Target, a treble clef zinc finger domain-containing protein from Coprococcus (possibly a single domain of it): MLAGYNDLATTDKNLLSDWDYEQNRIQPTEVSRTSAKRAWWKCRHGHSWSMKINERTILGKGCRICEQEYLSVFPAFALSYYSHIKGLKIELGSDRVLGIPLDTYIPSEQVAIEVNSGSEDMEILKEHLCQQRGIKRIKLPMKTNETEIAYAQRIKAAFQSVHIFITSDTEEDVGTIRNVFENWRNSQ

Starting binder, a nanobody (VHH): QVQLVESGGGLVQPGGSLRLSCAASGIRLYLLLSGWYRQAPGKQRELVARSLSDGTTDYADSVKGRFTISRDNDKSTVYLQMNSLKPEDTAVYYCNIFAGPRGRRKFAYSWGQGTQVTVSS

The predicted pose of the binder on its target:
């Protein structure tokens, strides 16, 4: 391995900001991007983790804590994104219709899309109130280990069930949603 | 929720220009998704232009080359520059945003009430 030629610091400069120089004995000039050696990484938000170099470079994996934060809000960002590209009027977190908050309400269709789960009693109450008012309630929590693409496809199916057709490429959509989230997170 | 104030509409001759503005009232917001839609009488609402925080823009085919969407995050304002206006551009123009306040606060999704654009001789 030749420093300045095929070392990590030369081939993957964008990863150097995450290299934990305090914890690593080895330097980025001393390893290749295909190395199976574990290194310590630290993201711009201060999270530390251990990960193989080739998992960063070849598999593109990053900070698990940042990823978990993103996935926890991905449903809300994706719903807002699709509502925006369809020009759909929605109400977020509004108690206007039931007297208690609905995650997302689409007045034109009398449909609520709920991505979070509350207590058993709250779920029973919401279902009852929606039935009384003729509101269709679609529960759409992101499943454990579900990919963003698979979840976005379920969002599209939910919109289709109320005659709102989203024909964009789902993989491109997910990439865009992530970029929008990252720009917001970085501006905080 | 956040109220949006649209301005800049009016009556203009074919070939003329207008600049629409859409500003959040009272609070500074980080604009994540911004867009302009229009609705002519008897027609469905259609996308005119959209701008994302990552720099991506998208335009309806009927306005490409004539309209430009832009934004000023410091003023929490979205603009639509409309050049070479045609009678078929006559419509009520609506602003739509998805935004968050500064900090880790809740984000908002909001529509303006619309501004009329009329293109006629």

The target site comprised helical stretches spanning E69 to K86 and T176 to S187, plus loop residues G87 to I90, L92 and Q188. Numbering is sequential along each chain rather than by an antibody scheme. All structures and binding effects here were computed, and none was measured. Each mutant was built from and compared with the incumbent, the best design up to that point.

## Mutant 1: G35->I

Binder G35, in CDR1, only grazed target H84. With G35->I, computed binding went down sharply. No reliable pose emerged, perhaps because a branched side chain could not fit where glycine had sat.

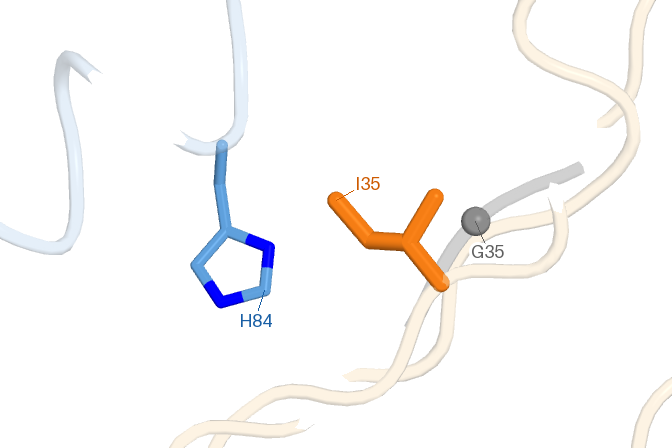
G35->I near target H84, with the old side chain in gray, the new one in orange and target residues in blue. Throughout, dashed lines are the polar contacts of just the one model drawn; the discussion ignores those that don't recur across predictions.

## Mutant 2: G35->N

G35->N put a polar amide at the same spot beside target H84. Computed binding again fell steeply, and the pose was uncertain. Since polar and hydrophobic replacements fared alike, the likely problem was lack of room or a backbone that needed glycine.

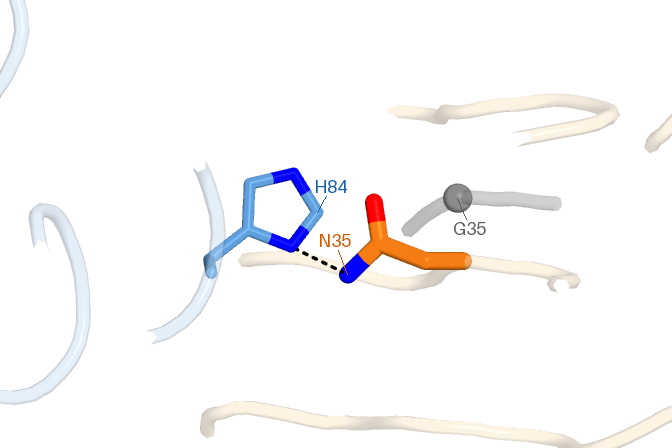
G35->N near target H84.

## Mutant 3: L32->P

L32->P replaced a CDR1 leucine that lay against target F77, V180 and W184. A large drop in computed binding followed, with no dependable pose. Proline probably reached this hydrophobic patch poorly and may also have distorted the loop.

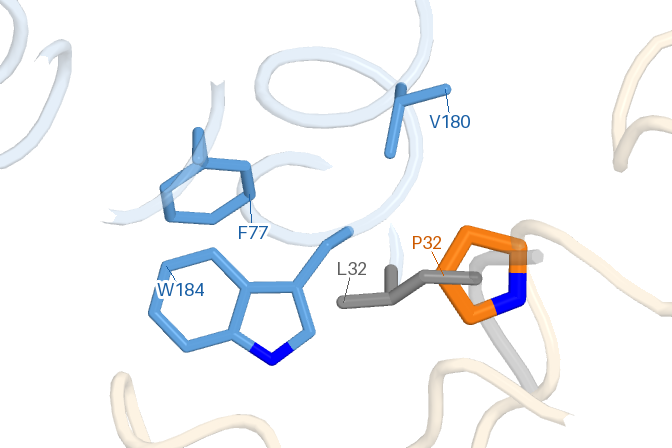
L32->P with target F77, V180 and W184.

## Mutant 4: R102->G

In CDR3, R102->G removed a side chain that brushed target S187 and Q188. Computed binding went down. Glycine kept only a faint contact with Q188. So little contact was lost that the cause may instead have been a floppier loop or the missing charge.

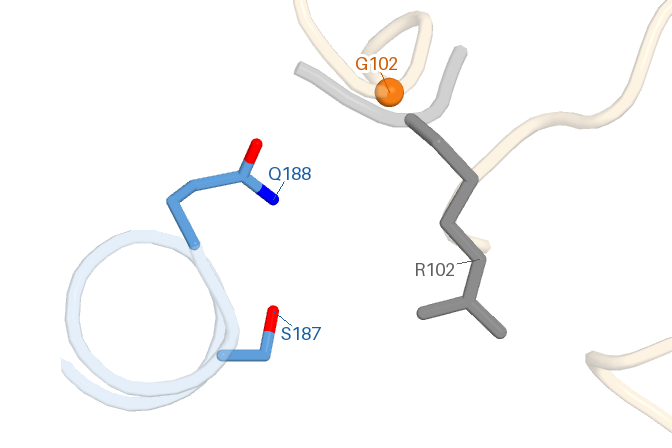
R102->G with target S187 and Q188.

## Mutant 5: S53->V and A108->I

S53->V altered a CDR2 residue whose backbone hydrogen-bonded to target N183, while A108->I altered a CDR3 residue with no lasting target contact. The pair raised computed binding and became the incumbent.

V53 rested against target V180 and N183 in place of the hydrogen bond, and I108 made no steady contact either. Elsewhere, binder R50 gained a hydrogen bond to the target I85 backbone, binder D54 one to N179, and binder R105 a salt bridge with E69. Binder Y30, N96 and Y109 lost some packing. This mutant alone could not show which substitution helped.

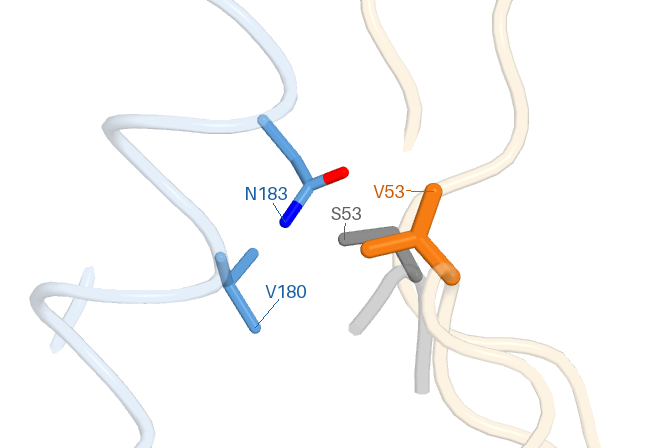
S53->V with target V180 and N183.

## Mutant 6: F98->P

The ring of binder F98, in CDR3, sat against target F77 and S80. F98->P sent computed binding far down and left no credible pose. Loss of aromatic packing, a constrained CDR3 backbone or both could have been responsible.

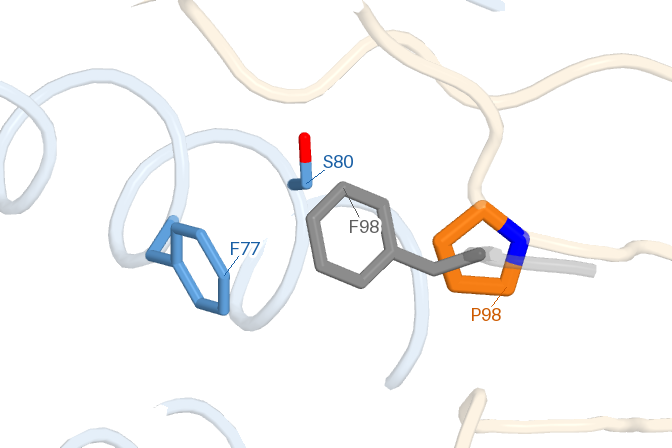
F98->P laid onto the earlier design's pose, with target F77 and S80.

## Mutant 7: R104->S

R104->S shortened a CDR3 residue that had only marginal contact with target W184 and Q188. Computed binding went up by a wide margin, and this mutant became the incumbent. Serine kept the same faint contacts, so they did not explain the gain. A small, uncharged residue may have suited this arginine-rich loop better.

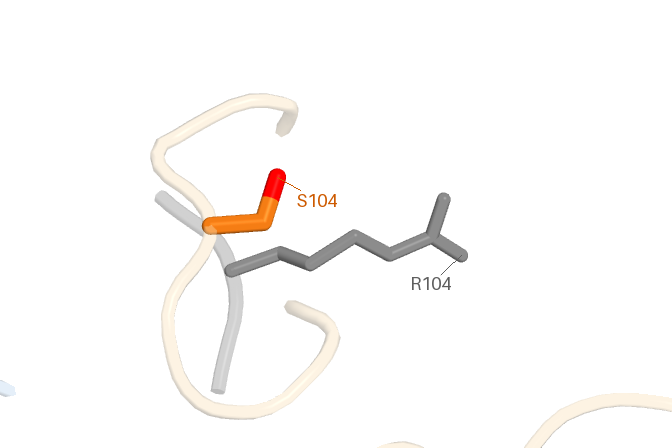
R104->S, with no target residue close enough to be drawn.

## Mutant 8: V53->S

V53->S restored the original CDR2 residue where valine had rested on target V180 and N183. Computed binding rose, and the new incumbent carried S53, S104 and I108.

The backbone hydrogen bond from S53 to target N183 returned, as did the packing of binder Y30 on N183. Binder Y109 gained a hydrogen bond to the target H84 backbone, and binder D54 traded its hydrogen bond with N179 for packing. Serine seemed to seat CDR2 better against the helix. By inference, A108->I had driven the earlier paired gain, although it was never tested alone.

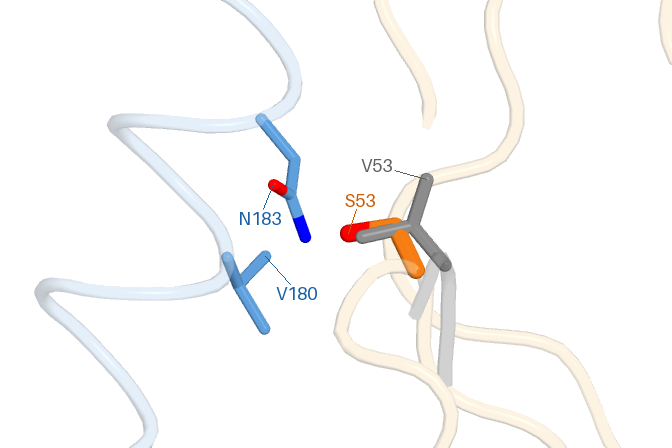
V53->S with target V180 and N183.

## Mutant 9: G100->R

Binder G100, in CDR3, lay just within reach of target W184. Under G100->R, computed binding declined. Arginine packed against W184, and binder S53 gained a hydrogen bond to the target V180 backbone. However, binder Y37 and R50 lost their hydrogen bonds to the target I85 backbone, and binder Y30 left N183. The added bulk may have shifted the nanobody away from more useful contacts.

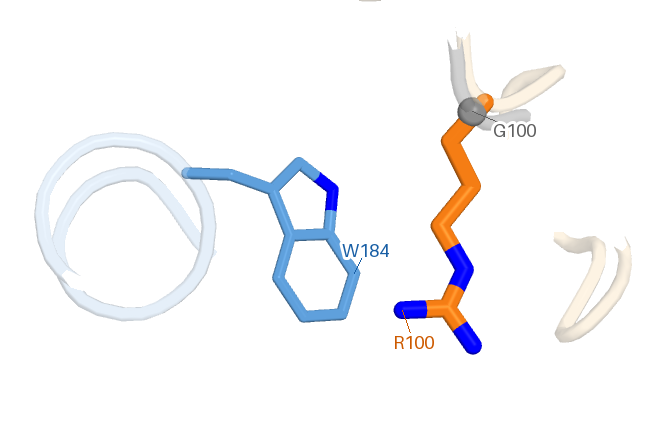
G100->R with target W184.

## Mutant 10: R50->Y and R105->D

R50->Y replaced a CDR2 arginine that packed against target I85 and hydrogen-bonded to its backbone. R105->D reversed the charge of a CDR3 residue hydrogen-bonded to target S72 and the E69 backbone. Together they took computed binding down heavily.

Y50 lay against target H84 and I85 without the hydrogen bond, and D105 merely skimmed W184. Binder Y37 lost its bond to I85, while the backbone of binder S34 gained one to H84. Lost arginine hydrogen bonds and repulsion between D105 and target E69 were plausible causes, but neither substitution was isolated.

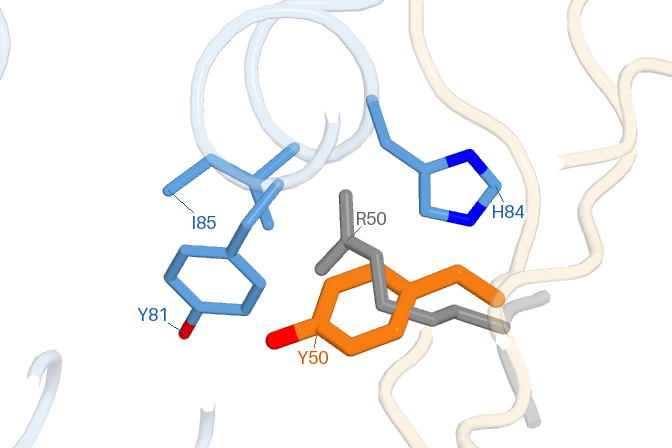
R50->Y with target Y81, H84 and I85.

## Mutant 11: R102->K

By this stage, binder R102 hydrogen-bonded to the target S187 backbone. R102->K left computed binding about level, and the incumbent stayed. Lysine lacked that bond and only brushed target Q188. Taken with the glycine result, this suggested that a long or positive side chain mattered more than the bond itself.

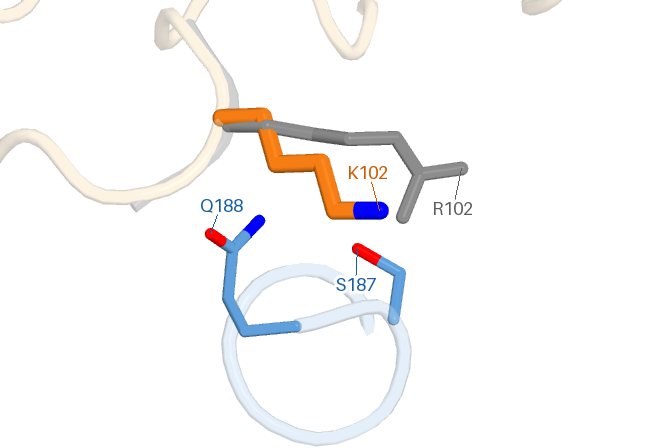
R102->K with target S187 and Q188.

## Mutant 12: G103->F and Y109->E

Both G103->F and Y109->E lay in CDR3. The backbone of G103 hydrogen-bonded to target Q188. Y109 nestled among target S80, S83, H84, I90 and L92 and hydrogen-bonded to the backbones of S83, H84 and L88. Computed binding went down for the pair.

F103 kept its bond and added packing on Q188. E109 hydrogen-bonded to target S80 and H84 and still touched I90 and L92, but lost the backbone bonds. Binder L33 gained packing on target S80, while binder Y37, R50 and W111 lost bonds to the target backbone. Burying a charge in the tyrosine's partly hydrophobic pocket was a likely cost, though F103 could have contributed.

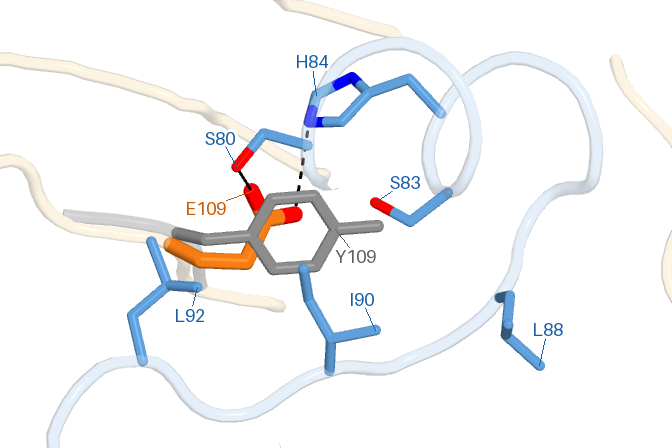
Y109->E with target S80, S83, H84, L88, I90 and L92.

## Mutant 13: L52->I and D58->K

In CDR2, L52->I changed a residue in loose contact with target Y81, H84, T176 and V180, and D58->K changed one with no steady contact. Computed binding barely moved, so neither was kept.

I52 packed against target T176, while K58 found no stable partner. Binder S53 added contact with target N183, but binder L33 and D54 lost packing on V180 and N179, respectively. These changes may have cancelled out.

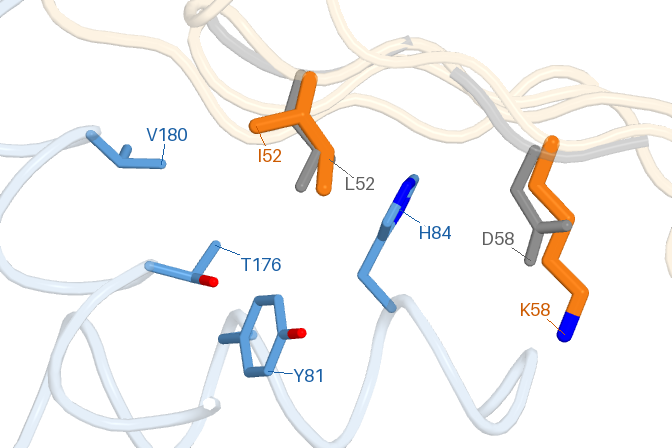
L52->I and D58->K with target Y81, H84, T176 and V180.

## Mutant 14: L52->F

L52->F placed a ring at the same position, where leucine had skirted target Y81, H84, T176 and V180. There was no clear change in computed binding, and the incumbent remained. F52 packed against target Y81, H84, I85 and T176, and binder D54 reached V180. The position apparently accepted different hydrophobic shapes without rewarding extra contact.

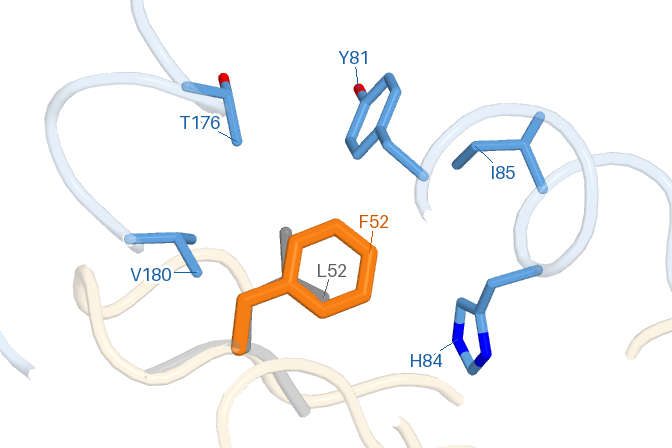
L52->F with target Y81, H84, I85, T176 and V180.

## Mutant 15: Y30->F

Y30->F removed the hydroxyl from a CDR1 ring lying against target N183, W184 and S187. Computed binding held roughly steady, and the substitution was not kept. F30 made the same contacts, suggesting that the hydroxyl added little.

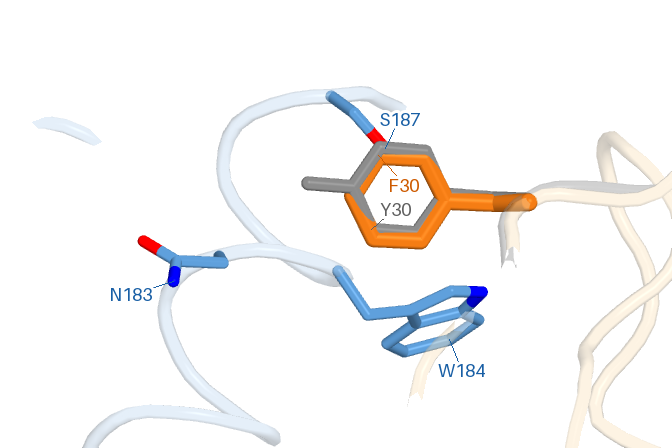
Y30->F with target N183, W184 and S187.

## What the predictions favored

The best design was mutant 8, which differed from the start only by R104->S and A108->I. Its computed binding was far higher than the start's, and its interface was confidently modelled.

Its sequence: QVQLVESGGGLVQPGGSLRLSCAASGIRLYLLLSGWYRQAPGKQRELVARSLSDGTTDYADSVKGRFTISRDNDKSTVYLQMNSLKPEDTAVYYCNIFAGPRGSRKFIYSWGQGTQVTVSS

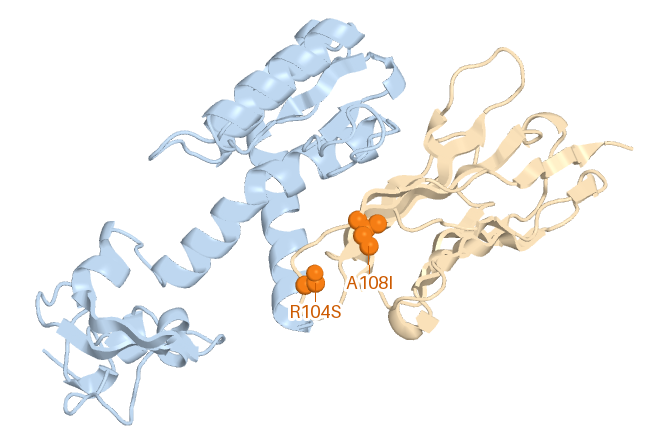
The whole final complex, with the target in pale blue, the binder in pale orange and side chains that differ from the start as orange spheres.

The predictions favored hydrophobic and aromatic side chains over target F77, V180 and W184, supplied by binder L32, F98 and F107 and flanked by L33 and either tyrosine or phenylalanine at 30. The target's S83 to L88 stretch offered backbone hydrogen bonds to binder Y37, R50, Y109 and W111, with Y109 also packing against target I90 and L92. Binder R105 suited target E69 and S72, although the evidence for R50, R105 and Y109 came from paired substitutions.

On the binder, the predictions also favored glycine at 35 and 100, serine at 53 and 104, arginine or lysine at 102, and probably isoleucine at 108. Position 52 tolerated several hydrophobic residues. They disfavored proline at 32 or 98, added bulk at 35 or 100, glycine at 102 and, less certainly, acidic residues at 105 or 109. Extra contact did not reliably raise computed binding, and both retained substitutions lay at positions with little or no direct contact with the target.